# Side-chain preferences at an antibody interface with vitellogenin-1

An isoleucine on a β-strand, a hydrophobic residue among charged neighbors, distinguishes the site examined here on vitellogenin-1 (vit-1), a yolk protein precursor of *Caenorhabditis elegans*. The binder was an antibody Fv, and each trial changed the best design so far, called the working design. All structures and binding effects described here were computed, and none was measured.

Target sequence, possibly a single domain: SVCKVQKNQIRTFDDVLYNTPLTTCYSLIAKDCSEEPTFAVLSKKTEKNSEEMIIKVIRGEQEIVAQLQNEEIRVKVDGKKILSEDYSAHQIERLGESDIVIELPEGEVRFDGYTIKTQLPSYSRKNQLCGLCGNNDDESTNEFYTSDNTETKDIEEFHRSYLLKNEECE

Starting heavy and light chains: VH: EVQLVQSGAEVKKPGSSVKVSCKASGGTFSDYAISWVRQAPGQGLEWMGVIIPIFGKAKYAQKFQGRVTITADESTSTAYMELSSLRSEDTAVYYCARGPSYRTTFDYWGQGTLVTVSS VL: NFMLTQPHSVSESPGKTVTISCTRSSGSIASNFVQWYQQRPGSAPTTVIYEDYQRPSGVPDRFSGSIDSSSNSASLTISGLKTEDEADYYCQSYDSSNHYWVFGGGTKLTVL

Here is the predicted structure of the unmutated complex.
């Protein structure tokens, strides 16, 4: 299953397409919401009117942040900038000048500054996924589950529930 | 700028519970690690536990396992630490501290909350 | 679990240099980053060194951290000592094997 985020649109793991303009605040894209979470994928826009994004992947006890800078992907692992020759030591693969893959425990995230593709196994996990990419349960409904597990048809309510607001964004 | 603002001082009787809050402002909350550290009068710093709010599950120092509950409310950017079955030796200043989710180094500290347990 | 051992107190004159040690009891000091916190009387701690050597913004460069693998210790060095440096200092590291935050016992620095 693949969730794709680009151009203010999300196509979920369950193949539901909707418009959700990201903000300069991080939003939760996809997360292992089991009792033993193993990863979270977050993203924000670099600027209010940009399609360019910053991605943050929390993987176990490790934080990976990537963004385009000067048309090259710049990667920080645990706050430290790393060079492309060190990517493999951090389970990151460079596919091109501005295109990387970050391994997840059971999948991967591909990112090029403008598109986020989160790929997980085709089967739903026993533990529920959550976030703007949905729960990967292979149900074809147009209802969404907020961060407090409340069912809604309101896209704005759904999006707000995964938005990480603070005083310095939006 | 990031600020961690804690709830006010409390006086509690032995056997009761206390719940201290820690509200974050000026920065991202849910994807950071929030730890609780206490300091008894004249003593050093003692780590109690941690939560990374986006994961939602806390980890606790063994000494406090079963007596401490650490939670977070992402909607209000507030973490909570509740300590039950209070005893006089729980009299201490309780701090919250924030750090990056990795390795949980602390970059900001709350002002501290004095909890006094008196008979 | 490992322990971090610090001297109970150190003292030195203004303008001089003091070094506060932090010795790890088991496993290598180099396995996990070491942080240093300063706590003035009646105040919350503040970070003066993180990730072994790094200074947060606003911390003077007379504060420095170091790692010595042969003695299995970290050190906080304060040069050009000022009376305002009089405080308690704590080292801290993370036990990645047991997922546990370890503080040193603290060192009281007196500036005479």
């Amino acid at each position: 299953s693949v969730c794709k985020v680009q151009k203010n649109q999300i196509r979920t793991f369950d193949d539901v397409l909707y418009n959700t303009p990201l903000t300069t605040c991080y939003s939760l894209i996809a997360k292992d919401c089991s009792e033993e979470p193993t990863f979270a994928v977050l993203s924000k826009k670099t600027e209010k009117n940009s399609e360019e994004m910053i991605i943050k992947v929390i993987r176990g006890e490790q934080e990976i942040v990537a963004q385009l800078q000067n048309e090259e992907i710049r990667v920080k692992v645990d706050g430290k900038k790393i060079l492309s020759e060190d990517y493999s030591a951090h389970q990151i693969e460079r596919l091109g000048e501005s295109d990387i893959v970050i391994e997840l425990p059971e999948g991967e995230v591909r990112f090029d500054g403008y598109t986020i593709k989160t790929q997980l196994p085709s089967y739903s996990r026993k533990n529920q996924l959550c976030g703007l990419c949905g729960n990967n349960d292979d149900e074809s409904t147009n209802e969404f589950y907020t961060s407090d597990n409340t069912e809604t048809k309101d896209i704005e309510e759904f999006h707000r529930s995964y938005l990480l607001k603070n005083e310095e964004c939006e | 700028e990031v600020q961690l603002v804690q709830s006010g001082a409390e006086v509690k009787k032995p056997g009761s519970s206390v719940k201290v809050s820690c509200k974050a402002s000026g920065g991202t909350f849910s994807d950071y690690a929030i730890s609780w550290v206490r300091q008894a009068p004249g003593q050093g710093l003692e780590w109690m536990g941690v939560i990374i709010p986006i994961f939602g599950k806390a980890k606790y120092a063994q000494k406090f396992q079963g007596r401490v509950t650490i939670t977070a409310d992402e909607s209000t950017s507030t973490a909570y630490m509740e300590l039950s079955s209070l005893r006089s030796e729980d009299t201490a200043v309780y701090y919250c501290a924030r750090g990056p989710s990795y390795r949980t180094t602390f970059d900001y500290w709350g002002q501290g909350t004095l909890v006094t347990v008196s008979s | 679990n490992f322990m971090l051992t610090q001297p109970h107190s150190v003292s030195e004159s203004p303008g001089k240099t003091v070094t506060i040690s932090c010795t790890r009891s088991s496993g290598s000091i180099a396995s996990n980053f070491v942080q240093w916190y300063q706590q003035r009387p009646g105040s919350a701690p503040t970070t003066v060194i993180y990730e072994d050597y790094q200074r947060p913004s606003g911390v003077p460069d007379r504060f420095s951290g170091s790692i010595d693998s042969s003695s299995n210790s970290a050190s906080l060095t304060i040069s050009g000592l000022k009376t305002e440096d009089e405080a308690d200092y704590y080292c801290q590291s993370y036990d990645s094997s047991n997922h546990y935050w370890v503080f040193g016992g603290g060192t009281k620095l007196t500036v005479l």

Numbering runs sequentially along each chain. Binder residues are marked heavy or light, and all others belong to the target.

## Light CDR3 and heavy CDR2

The starting design could not be placed reliably on the target, so its contacts were unknown. Trial 1 introduced light H99K in CDR3. Predicted binding remained just as poor, and the lysine was not kept.

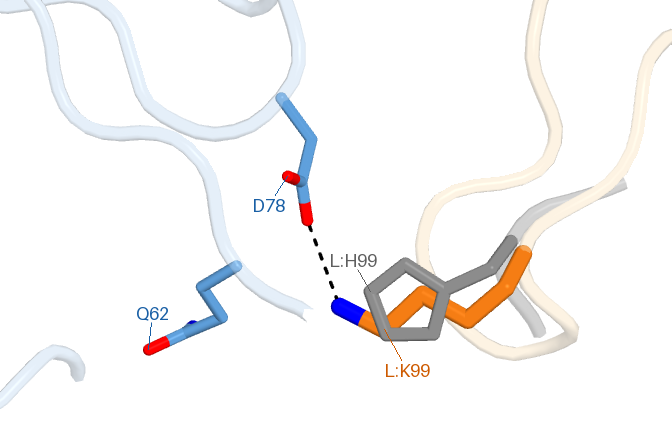
Light H99K near target Gln62 and Asp78, with the old binder laid onto the new pose, the old side chain gray, the new one orange and target residues blue. Only one of the repeated predictions is pictured each time, with dashes for its possible hydrogen bonds; only those that persist from model to model count as bonds in the text.

Trial 2 removed a positive charge from heavy CDR2 with K57N. The change was computed to be neutral. The binding mode stayed undefined, and the starting sequence remained the working design.

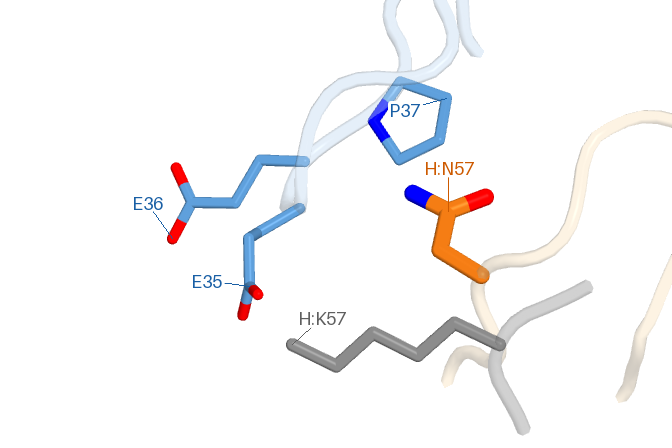
Heavy K57N beside target Glu35, Glu36 and Pro37.

Trial 3 made the same substitution two residues along, heavy K59N. Predicted affinity was far higher, and this became the working design. The antibody now adopted a well-defined pose in which heavy Asn59 formed a hydrogen bond with Glu61. A short amide may fit there better than a long, flexible lysine, since charge alone would have favored lysine beside a glutamate.

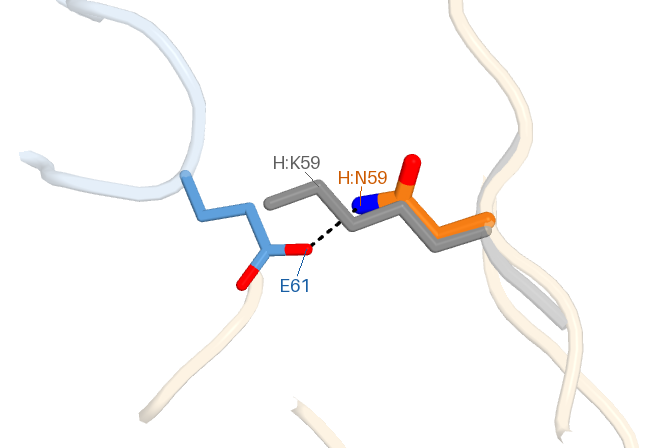
Heavy K59N and target Glu61, with the old binder laid onto the new pose.

## Heavy CDR1 and the target's C-terminal loop

Trial 4 combined heavy D31Y/S101G. Heavy Asp31 had formed a salt bridge with Lys56 and rested against Leu164, while heavy Ser101 had touched Glu63. The pair brought a large predicted loss and was discarded. No reliable pose remained. Removal of the salt bridge or added flexibility from glycine could have been responsible.

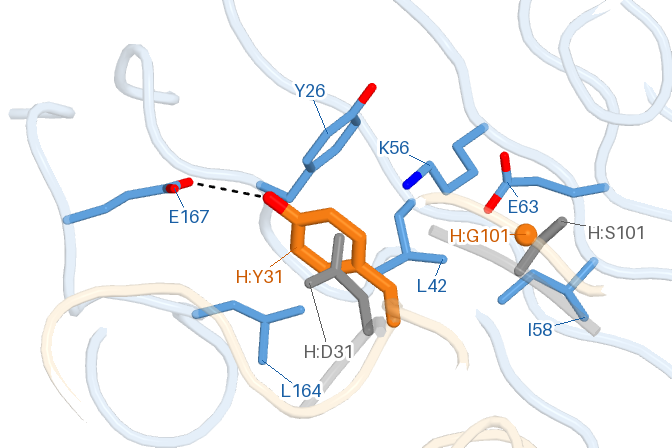
Heavy D31Y/S101G among target residues including Lys56, Glu63 and Leu164.

In trial 5, heavy S30R/D31N replaced two residues that lay against Leu164, one of them the partner of Lys56. This variant was predicted to bind far more weakly and was not retained. Its placement was again uncertain. Asparagine preserves the shape of aspartate without its charge, which suggests that the charge mattered, although the added arginine may also have repelled Lys56.

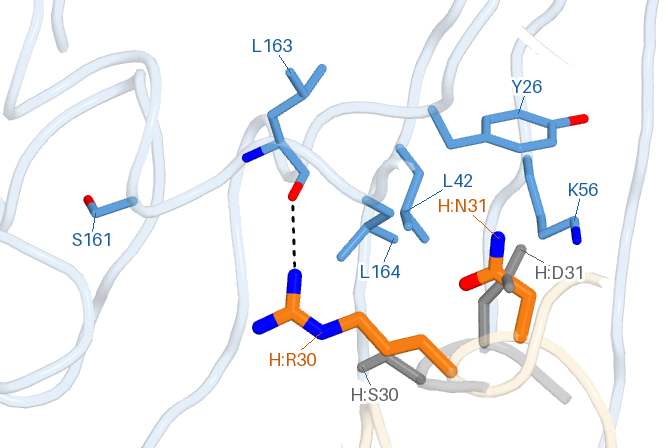
Heavy S30R/D31N with nearby target residues, including Tyr26, Lys56 and Leu164.

Trial 6 joined heavy T28Y/T105P to light N32D/Q54E. Of the replaced residues, only heavy Thr28 had consistently reached the target, touching Leu164 and hydrogen bonding to Asn166. The set was computed to be favorable, and all four changes entered the working design. Heavy Tyr28 lay along Asn166, Glu167 and Glu168, and the backbones of heavy Glu1 and Gly26 gained hydrogen bonds to Glu167, while heavy Arg103 lost a salt bridge to Glu61. The broad ring plausibly covered more of the terminal loop, but its contribution was not isolated.

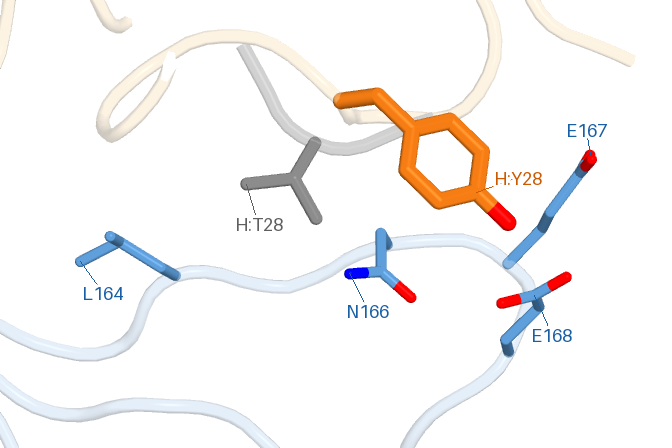
Heavy T28Y alongside target Leu164, Asn166, Glu167 and Glu168.

## The central strands and the Asp78 loop

Trial 7 tested heavy R103Y, at a CDR3 arginine that had contacted Glu61 and formed a salt bridge with Asp78. Predicted affinity was far lower, so the arginine stayed. The tyrosine touched Asp78 and Gly79 and hydrogen bonded to the Gly79 backbone, while the heavy chain's contacts with Glu167 disappeared. A neutral ring was apparently a poor substitute for a positive charge between two acidic residues.

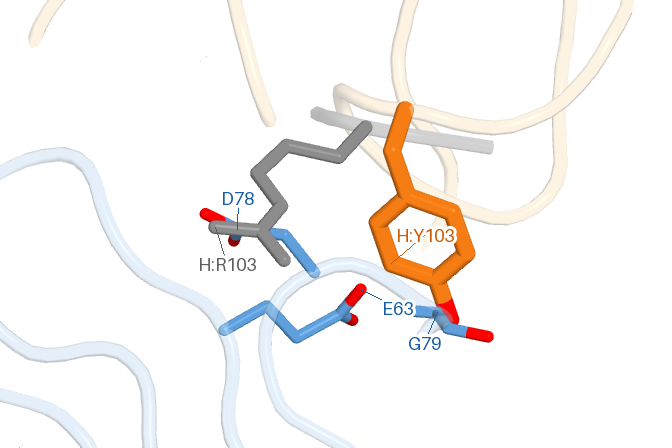
Heavy R103Y near target Glu63, Asp78 and Gly79, with the old binder laid onto the new pose.

Trial 8 paired heavy I52R with light H99R. Heavy Ile52 had packed against Ile58, and light His99 had hydrogen bonded to Glu61. The combination was computed to be strongly unfavorable and was set aside. Heavy Arg52 still reached Ile58 and gained a salt bridge to Glu63, but its charge came close to Lys56. Light Arg99 touched Glu61 without the hydrogen bond, and heavy Tyr28 left Glu167 for Cys25 and Tyr26. Placing a charge at a hydrophobic contact may have cost more than the salt bridge returned.

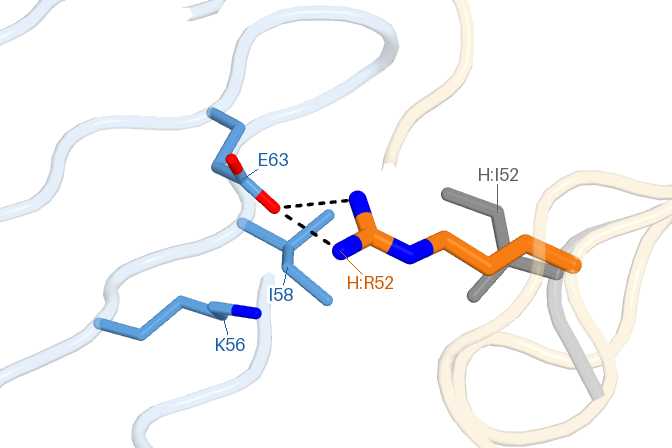
Heavy I52R with target Lys56, Ile58 and Glu63.

Trial 9 comprised heavy D31L/Y108S and light Y100G. Neither tyrosine had made lasting target contact, whereas heavy Asp31 had engaged Lys56 and Leu164. A predicted loss followed, leaving the working design unchanged. Heavy Leu31 nestled among Tyr26, Leu42, Lys56 and Leu164, and the Glu167 contacts were lost. The wider packing probably did not compensate for the salt bridge, though the tyrosines may also have supported the antibody's loops.

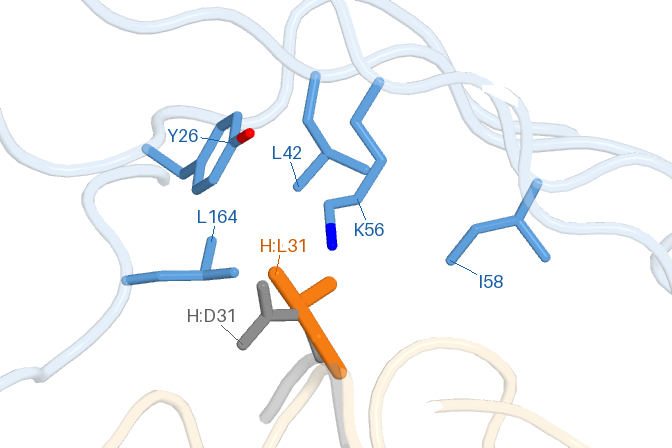
Heavy D31L amid target Tyr26, Leu42, Lys56, Ile58 and Leu164.

In trial 10, heavy D31I/I52R/G99S altered the partners of Lys56 and Ile58, along with a glycine that had no regular target partner. The variant was predicted to bind more weakly and was dropped. Heavy Ile31 touched Leu42, Lys56, Ile58 and Leu164, heavy Arg52 stayed against Ile58, and Glu167 was again released. Either the missing acid or the new arginine could account for the result.

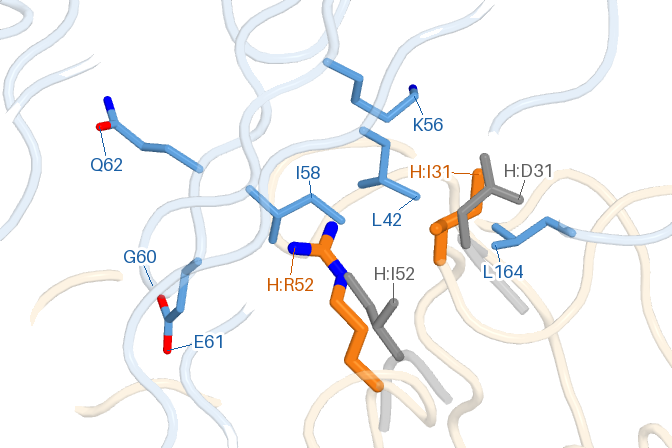
Heavy D31I/I52R with target residues including Leu42, Lys56, Ile58 and Leu164.

Trial 11 applied heavy I52R/S101N to residues that had contacted Ile58 and Glu63, respectively. The predicted loss was large, and neither change was adopted. The pose shifted, with heavy Arg52 still on Ile58, heavy Asn101 hydrogen bonded to Asp78 and heavy Tyr28 moved from Glu167 to Tyr26. The rearrangement may have reflected difficulty in accommodating the arginine.

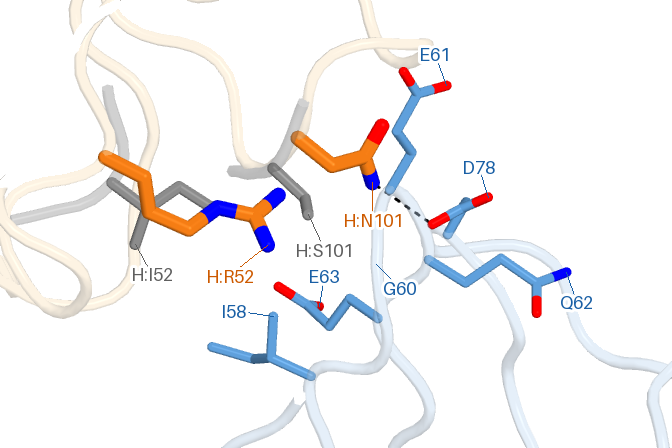
Heavy I52R/S101N near target residues including Ile58, Glu63 and Asp78.

Trial 12 brought together heavy P100E/S101N and light Y53N/H99R. Heavy Pro100 had only grazed Glu63, heavy Ser101 had leaned on it, and light His99 had hydrogen bonded to Glu61. Light Tyr53 had no persistent contact. This variant was predicted to bind slightly more tightly and became the working design.

Heavy Asn101 now spanned Glu63 and Asp78, heavy Glu100 hardly reached Glu63, and light Arg99 touched Glu61 without a hydrogen bond. Heavy Ile54, Asn59 and Tyr102 gained packing against Leu42, Glu61 and Gln62, respectively. This closer central fit may have offset the loss of the Glu167 contacts, but no single change could be credited.

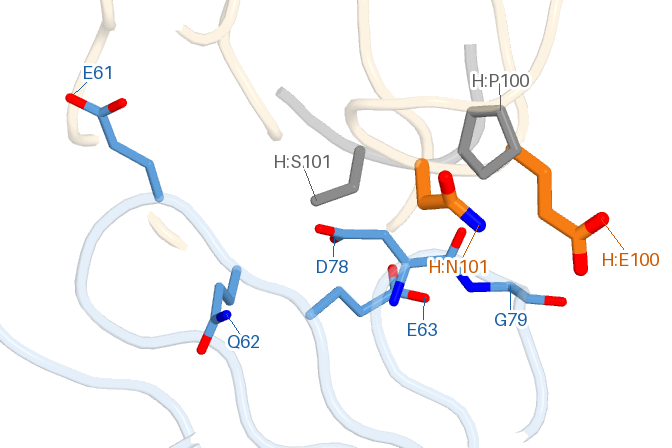
Heavy P100E/S101N facing target Glu61, Gln62, Glu63, Asp78 and Gly79.

Trial 13 made heavy I52R alone, replacing the isoleucine that met Ile58. Predicted affinity was lower, and isoleucine was retained. As in trial 8, the arginine touched Ile58, paired with Glu63 and approached the like charge of Lys56. Heavy Ser30 and Asp31 also lost Leu164, and heavy Tyr28 lost Glu168. The isolated change suggested that a compact hydrophobic residue suits this position better than a long cation.

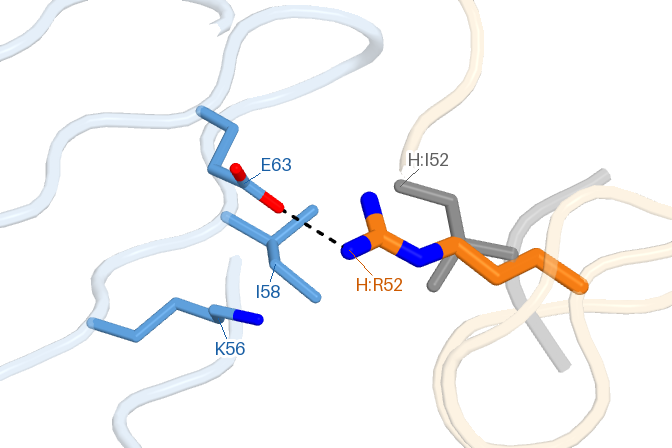
Heavy I52R shown against target Lys56, Ile58 and Glu63.

## The edges of the interface

Trial 14 added a hydroxyl through light F33Y, at a CDR1 position without stable target contact. Predicted affinity was essentially unchanged, and the working design kept phenylalanine. Light Tyr33 reached Lys80, heavy Lys57 gained a salt bridge to Glu36 and contact with Pro37, and heavy Asn101 hydrogen bonded to Glu63. Why these additions brought no predicted gain was unclear.

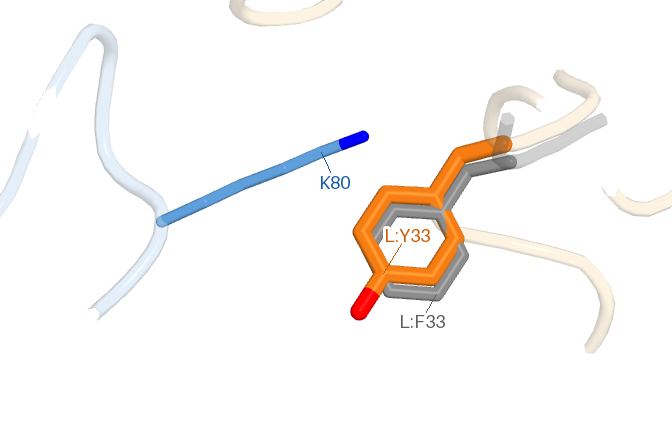
Light F33Y beside target Lys80.

Trial 15 introduced heavy Y28T/D31Y/G56L. Heavy Tyr28 had touched Asn166 and hydrogen bonded to Glu168, heavy Asp31 had engaged Lys56 and Leu164, and heavy Gly56 had brushed Lys31 and Pro37. The set was computed to be strongly unfavorable and was rejected. The antibody could no longer be positioned reliably, perhaps because of the lost ring, the lost salt bridge or crowding by leucine.

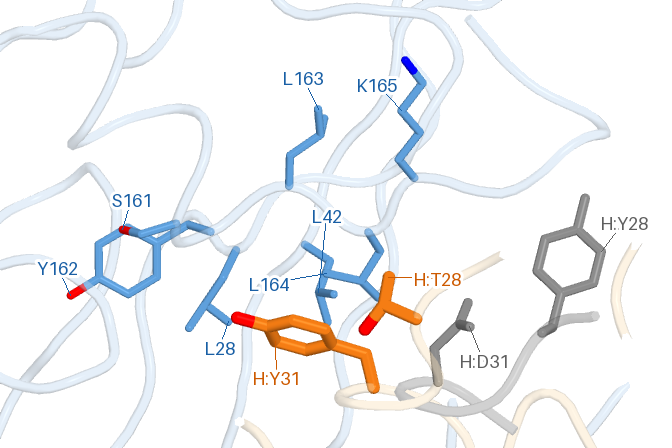
Heavy Y28T/D31Y with target Leu28, Leu42 and the segment from Ser161 to Lys165.

## The interface as a whole

The best design overall came from trial 12 and was predicted to bind far more tightly than the start, with a well-defined interface. It carried heavy T28Y/K59N/P100E/S101N/T105P and light N32D/Y53N/Q54E/H99R.

Final sequences: VH: EVQLVQSGAEVKKPGSSVKVSCKASGGYFSDYAISWVRQAPGQGLEWMGVIIPIFGKANYAQKFQGRVTITADESTSTAYMELSSLRSEDTAVYYCARGENYRTPFDYWGQGTLVTVSS VL: NFMLTQPHSVSESPGKTVTISCTRSSGSIASDFVQWYQQRPGSAPTTVIYEDNERPSGVPDRFSGSIDSSSNSASLTISGLKTEDEADYYCQSYDSSNRYWVFGGGTKLTVL

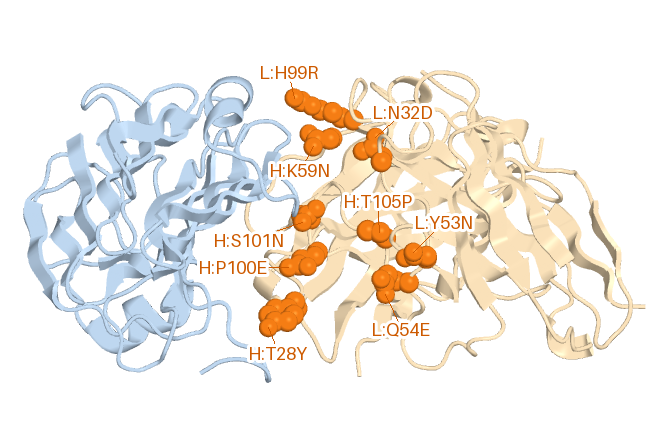
The final complex, with the target pale blue, the binder pale orange and side chains that differ from the start as orange spheres.

The predictions favored an interface carried mainly by the heavy chain. At its hydrophobic center, heavy Ile52, Phe55 and Tyr102 surrounded Ile58, heavy Ile54 covered Leu28 and Leu42, and the heavy CDR2 backbone hydrogen bonded to Lys31. Of these binder positions, only 52 was varied.

Around that center, the clearest computed preferences were for a short amide at heavy 59 beside Glu61 and an arginine at heavy 103 near Asp78. Combined changes gave less direct support to an acid at heavy 31 opposite Lys56, an aromatic ring at heavy 28 along the terminal loop and, tentatively, asparagine at heavy 101. The predictions argued against arginine at heavy 52, lysine at heavy 59, tyrosine at heavy 103 and every tested combination that removed heavy Asp31. Matching the target's local charge and hydrophobicity appeared to matter more than simply adding contacts.